# A nanobody against a cyanobacterial PIN domain-containing protein

Target, a PIN domain-containing protein from Cyanophyceae: MKAIFADTFYWIALINSRDTWHLRAIEVSQELSNSPLIISDGIIDELFAYSSKRGDLMRLKVSELYKIFLKDPNIQIIFYTPEIRQKGIDLYEQRPDKGYSLVDCISMVIMKEIGISEVLTNDKHFAQEGFTILFPE

Starting nanobody binder, numbered sequentially along its chain: QVQLVESGGALVQPGGSLRLSCAASGFTSFIFLERWYRQAPGKEREWVAGMMMNGTFKSYEDSVKGRFTISRDDARNTVYLQMNSLKPEDTAVYYCNVIEDGDYWGQGTQVTVSS

Co-folded model of the target and the binder:
């Protein structure tokens, strides 16, 4: 099974039933079945930031999701090292005319270093860098 | 309206097996988190097993790992807990819990393990 990077967009679409992409994310998840998922501590931080002011239920969902990230062998967490962070910053600087966030840049670096090309996102920034986004429309 | 109805609780001898069911209605085709809890007399309710994203991710409390299996039947919108190698300390009321657009609980089903 080829590994797939799971961007913050994907997890938000799943946990928030009012998200425009909720039903599509469910459909995509059923198609993934056994594919290993890769996330970073940057994605985890974004999820906790997202939920922090969205009520007790959303905060509970993100906390429970994090426990699954730690326990499920099909989900691998890549922790930032100084080297990976610097490579992300380098990409950020090399694209001054793009609106890439640092988290996106580091995600792209991780993907290139571990050799994965598919990402669970609708963010066209990943497509601009040659990755296959799994929520194109 | 969301409803959860547990069934399958019974009196069983140690070493026996039992399958609990939790029929869910009022949900769409996707459920974020489905869990089983249990409460023994005089004790607080404790988590037993959980299943996320319609069964994509599963986890278990240490004392039941290898003996209990959580699963779902999408066609029947039903969550199961298969309990094998039952012990007297598994005696409790078992509750189904669902988290989706709210935090929902069933009324429970009694499991008694005694010789």
């Amino acid at each position: 099974m080829k590994a797939i990077f799971a961007d913050t967009f994907y997890w938000i679409a799943l946990i928030n039933s009012r998200d425009t992409w909720h039903l599509r994310a469910i459909e995509v998840s059923q198609e993934l079945s056994n594919s290993p998922l890769i996330i970073s501590d940057g994605i985890i931080d974004e999820l906790f930031a997202y939920s922090s002011k969205r009520g007790d239920l959303m905060r509970l969902k993100v906390s429970e999701l994090y426990k699954i990230f730690l326990k499920d062998p099909n989900i691998q967490i890549i922790f930032y090292t100084p080297e990976i962070r610097q490579k992300g910053i380098d990409l950020y600087e090399q694209r001054p005319d793009k609106g890439y966030s640092l988290v996106d840049c580091i995600s792209m670096v991780i993907m290139k270093e571990i050799g994965i090309s598919e990402v669970l996102t609708n963010d066209k920034h990943f497509a601009q860098e040659g990755f296959t986004i799994l929520f194109p429309e | 309206q969301v409803q959860l109805v547990e069934s399958g609780g019974a009196l069983v001898q140690p070493g026996g097996s039992l399958r609990l069911s939790c029929a869910a209605s009022g949900f769409t085709s996707f459920i974020f988190l489905e869990r089983w809890y249990r409460q023994a007399p005089g004790k607080e309710r404790e988590w037993v097993a959980g299943m996320m994203m319609n069964g994509t991710f599963k986890s278990y409390e240490d004392s039941v790992k290898g003996r209990f299996t959580i699963s779902r039947d999408d066609a029947r919108n039903t969550v199961y807990l298969q309990m094998n190698s039952l012990k007297p300390e598994d005696t409790a009321v078992y509750y189904c819990n669902v988290i989706e657009d709210g935090d929902y609980w069933g009324q429970g089903t009694q499991v008694t393990v005694s010789s």

All structures and binding changes described here are computer predictions, not laboratory measurements.

## The binder's three loops

In trial 1, F30L+T56S ranks about the same as the starting design, which remains the current lead. In CDR1, F30 rests against the target's H22 and I26, whereas the smaller leucine meets L23 instead. In CDR2, S56 only grazes the target's S29 and Q30. One nonpolar contact seems to stand in for another.

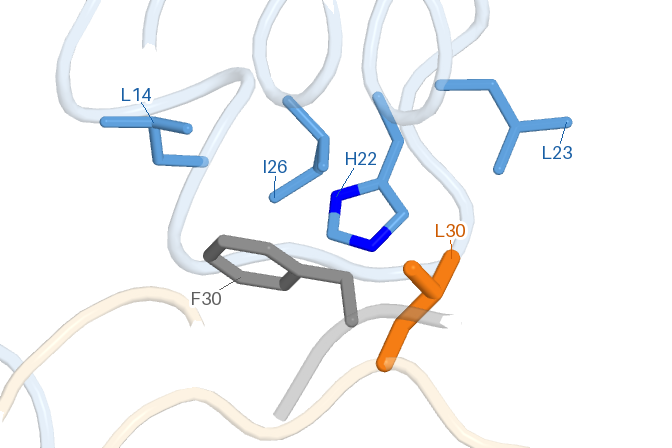
F30L near target H22, L23 and I26, with the old side chain gray, the new one orange and target residues blue. These views use one predicted model apiece and draw its polar contacts as dashes; a bond that most other predictions lack is treated as absent in the text.

Trial 2, F32L+S59F, ranks worse and is dropped. F32 lies against the target's I15 and K61, while S59 brushes K71. The variant cannot be placed reliably on the target, so neither the lost ring at 32 nor the added bulk at 59 can be singled out.

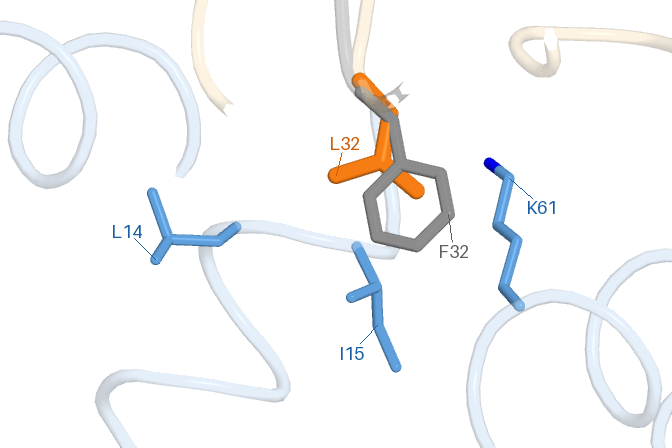
F32L beside target L14, I15 and K61.

With F57K+I99L, trial 3 ranks better and becomes the current lead. F57 only skims the target, but lysine forms a salt bridge with its loop residue D72. In CDR3, L99 extends isoleucine's contact with target L60 to K61 and E64, and the binder's E100 gains a salt bridge to K61. Charge pairing and closer packing may both contribute.

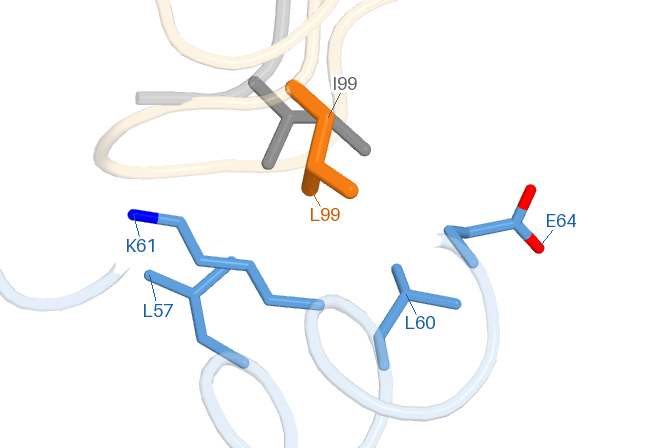
I99L among target L57, L60, K61 and E64.

## CDR1 and its neighbors

Trial 4, F30D+F32D, ranks far worse and is discarded. The rings cover the target's H22 and I26 from position 30, and I15, K61 and L65 from position 32. With aspartates, no dependable complex emerges, plausibly because burying charges against this largely nonpolar surface costs them their surrounding water.

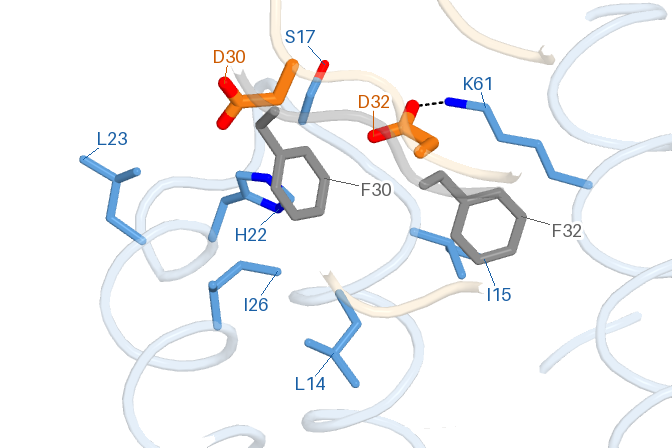
F30D+F32D near target I15, H22, I26 and K61.

L33F+K57L ranks worse in trial 5, leaving the current lead in place. L33 sits against the target's E64 and I68, and K57 pairs with D72. Leucine cannot make that salt bridge, but the variant's placement is too uncertain to show what the new ring does.

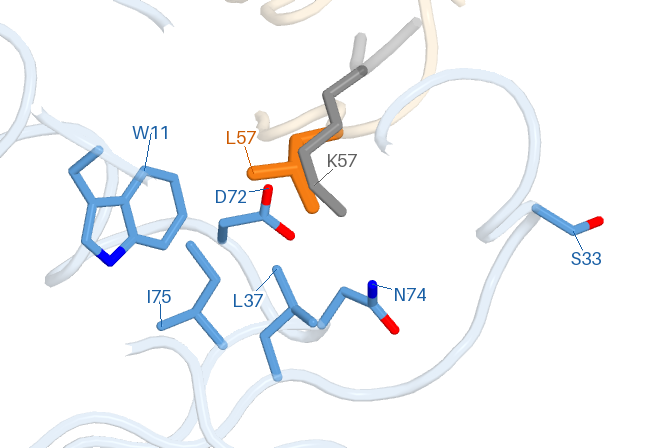
K57L near target W11, L37, D72 and I75.

In trial 6, F30N+F32Q ranks far worse and is set aside. Neutral amides replace the rings covering the target's I15, H22 and I26, and again no reliable complex appears. Alongside trial 4, this suggests that losing nonpolar surface is harmful even without added charge.

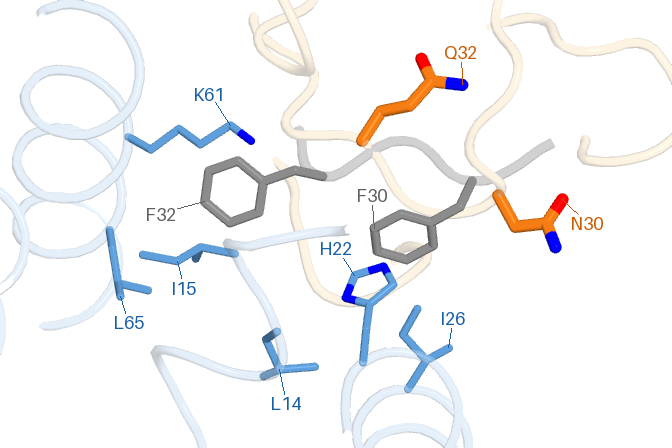
F30N+F32Q near target I15, H22, I26 and L65.

Trial 7, F32W+L99I+E100R, ranks far worse and is not kept. Tryptophan may crowd the target's I15, K61 and L65, isoleucine undoes the earlier change at 99, and arginine puts a positive charge where E100 pairs with K61. With no trustworthy structure, these explanations remain guesses.

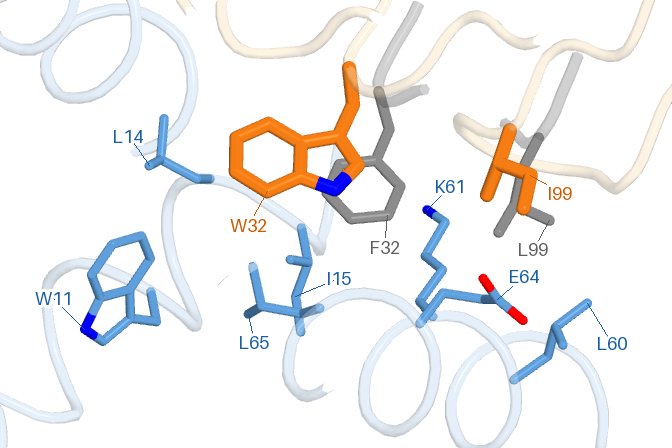
F32W+L99I near target I15, L60, K61 and L65.

## The tip of CDR2

N54A+G55L ranks better in trial 8 and is carried forward. Neither original residue touches the target consistently. Now A54 meets the target's L14, while L55 nestles against W11, S29 and L37. The likely benefit is that this part of the loop buries hydrophobic surface it previously left unused.

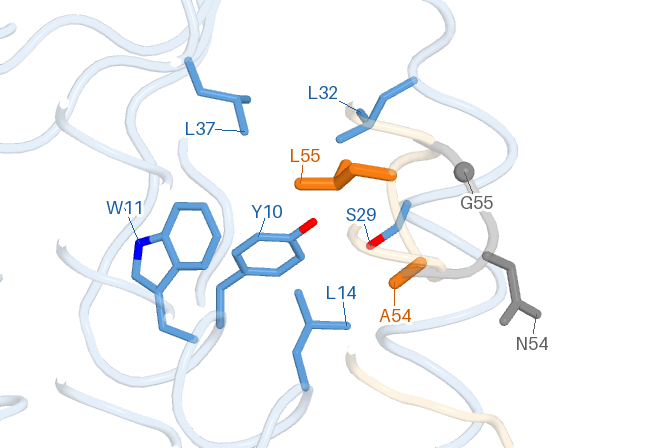
N54A+G55L near target W11, L14, S29 and L37, with the old binder laid onto the new pose.

## Around the target helix bearing K61 and E64

Trial 9, L33F+E100D, ranks worse, so the current lead stands. F33 keeps leucine's contact with target E64 but trades I68 for L65, while the binder's F32 leaves K61 and L65 for L14. The shorter D100 retains a backbone hydrogen bond to K61 but loses the salt bridge. The adjacent rings may be competing for space.

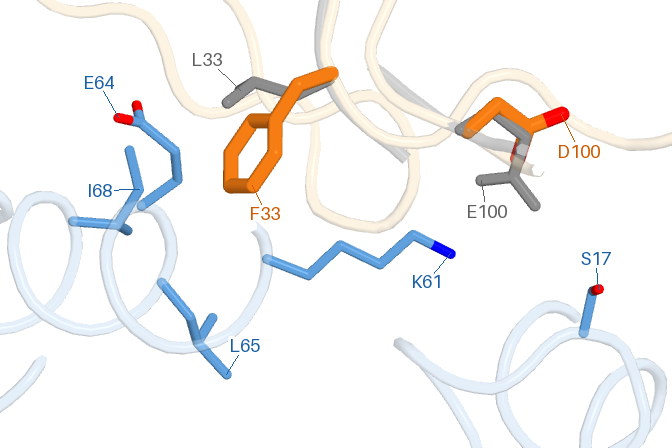
L33F+E100D near target K61, E64, L65 and I68.

In trial 10, F32I+L33F+M52L ranks better and becomes the current lead. The smaller I32 contacts the target's I15 and H22, while F33 spans I15, K61, E64 and L65, taking over much of the old F32 site. L52 keeps methionine's contact with I68 and exchanges L65 for L14.

The gain comes despite E100 losing its salt bridge and the binder's R35 nearing the like-charged target K67. F33 appears in two earlier designs that rank worse, both with F32, so it may need a smaller neighbor, although no trial isolates that pairing.

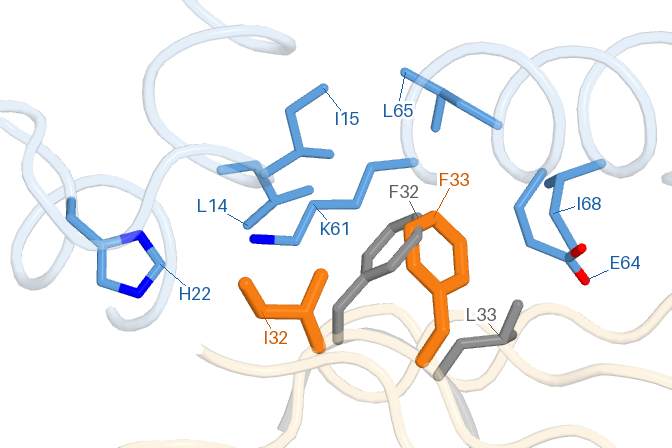
F32I+L33F near target I15, H22, K61, E64 and L65.

## CDR2 near target W11 and D72

Trial 11, I32V+L52Y+K57A, ranks far worse and is dropped. Valine loses isoleucine's packing against the target's I15 and H22, and alanine gives up lysine's salt bridge to D72 and its contact with I68 and I75. Y52 does reach W11, L65 and I68, but apparently cannot make up for the two shortened side chains.

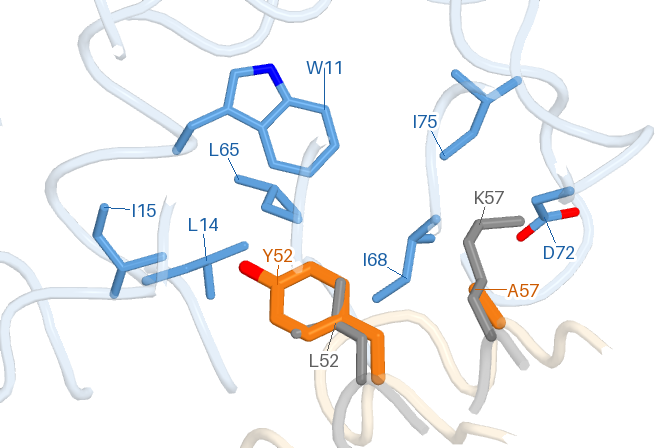
L52Y+K57A near target W11, L65, I68 and D72.

L55R+K57R, in trial 12, ranks far worse and is also discarded. R57 preserves the salt bridge to target D72 and adds a hydrogen bond to the backbone of S35. R55, however, makes no lasting contact where leucine covers W11 and S29, and the binder's I32 and A54 lose I15 and L14, respectively. Lost hydrophobic packing is the likelier cause.

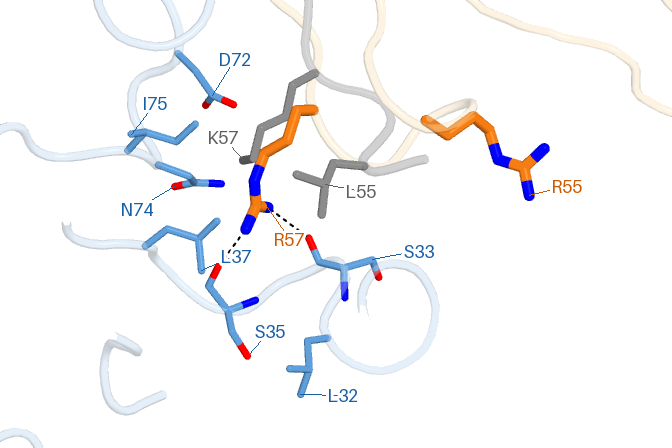
L55R+K57R near target S35, L37, D72 and I75.

## The edges of the interface

Trial 13, D101N+G102V, ranks worse and is not adopted. These CDR3 positions only graze the target around L57, before and after, so contacts do not explain the drop. Replacing a flexible glycine with branched valine might strain the loop.

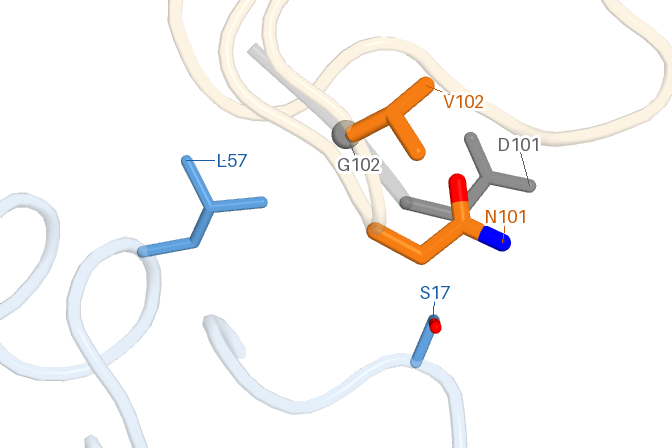
D101N+G102V near target S17 and L57.

With K58T+D103E, trial 14 ranks better and takes over as the current lead. Position 58 still only brushes the target near I68 and D72, as 103 does near L57 and L60. Elsewhere, the binder's F30 gains target L23, while L52 and A54 lose L14. These small shifts offer no clear reason for the gain.

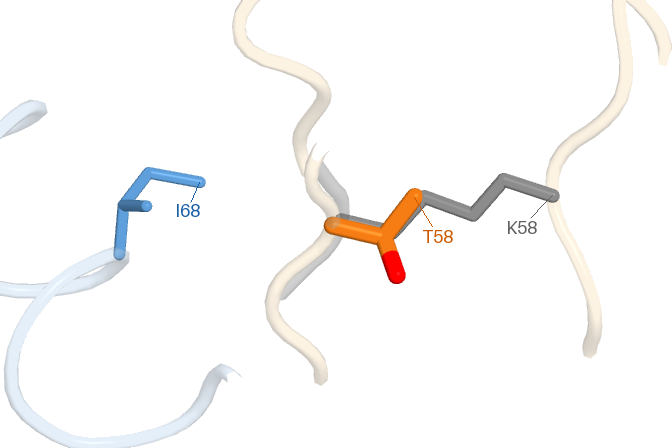
K58T beside target I68.

## The binder residues facing target E64

In trial 15, F33E+E103Y ranks far worse and is set aside, with no reliable complex predicted. Glutamate removes the ring covering the target's I15, K61, E64 and L65 and could be repelled by E64. Since E103 is peripheral, position 33 is the stronger suspect, though tyrosine's effect is not separated.

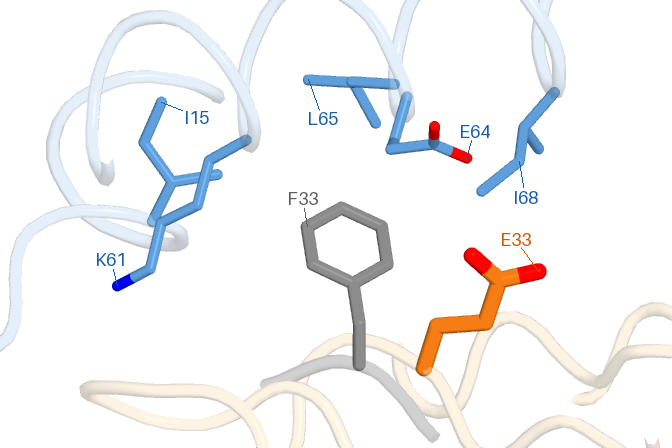
F33E among target I15, K61, E64 and L65.

Trial 16, R35Y+T58N, ranks far worse, and the current lead holds. R35 lies along the target's L60 and forms a salt bridge with E64, whereas tyrosine touches E64 without pairing charges. N58, like threonine, makes little contact. The binder's I32, F33 and L52 also lose I15, E64 and I68, respectively, suggesting that arginine helps seat the whole interface.

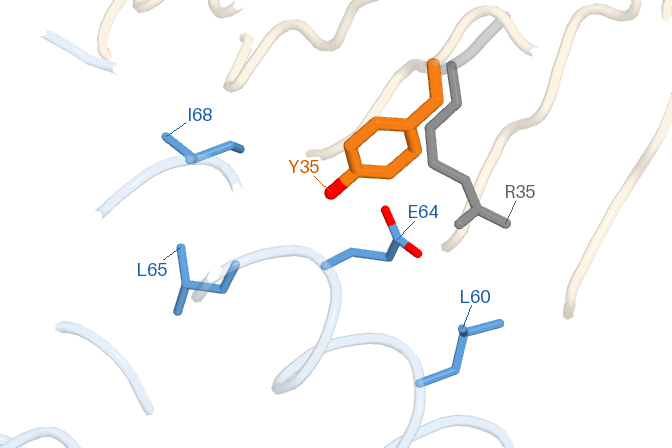
R35Y near target L60, E64, L65 and I68.

## What the target asks of a binder

The best design overall comes from trial 14 and ranks far better than the start, with a confidently predicted interface. It carries F32I+L33F+M52L+N54A+G55L+F57K+K58T+I99L+D103E.

Its sequence: QVQLVESGGALVQPGGSLRLSCAASGFTSFIIFERWYRQAPGKEREWVAGMLMALTKTSYEDSVKGRFTISRDDARNTVYLQMNSLKPEDTAVYYCNVLEDGEYWGQGTQVTVSS

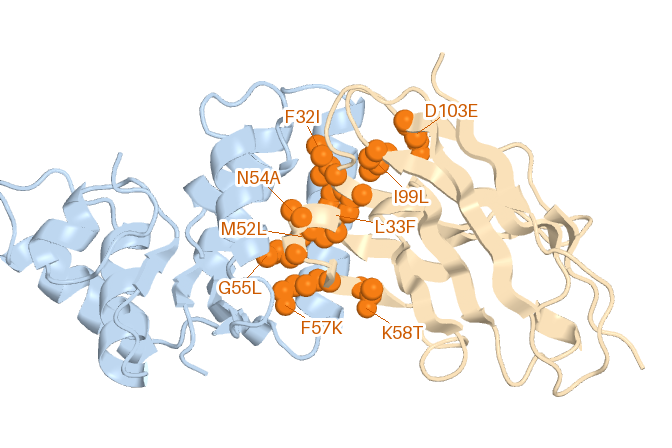
The whole final complex, target pale blue and binder pale orange, with side chains that differ from the start as orange spheres.

The predictions favor nonpolar coverage of the target's helices. In CDR1, that means phenylalanine or leucine at 30 near target L23 and I26, and I32 paired with F33 over I15, H22, K61 and L65. Leucines suit binder position 52 against target L65 and I68, 55 against W11, and 99 against L60 and K61.

They also favor complementary charges, with binder R35 facing target E64 and K57 facing D72. In the final model, the framework adds a hydrogen bond from W47 to target E64 and a salt bridge from D62 to K71, though neither position is varied.

The predictions argue against polar replacements at 30 and 32 together, charges at 33 or 55, adjacent phenylalanines at 32 and 33, and removing the positive charge at 35 or 57. Because every trial combines substitutions, these preferences are inferences about combinations rather than proven effects of single residues.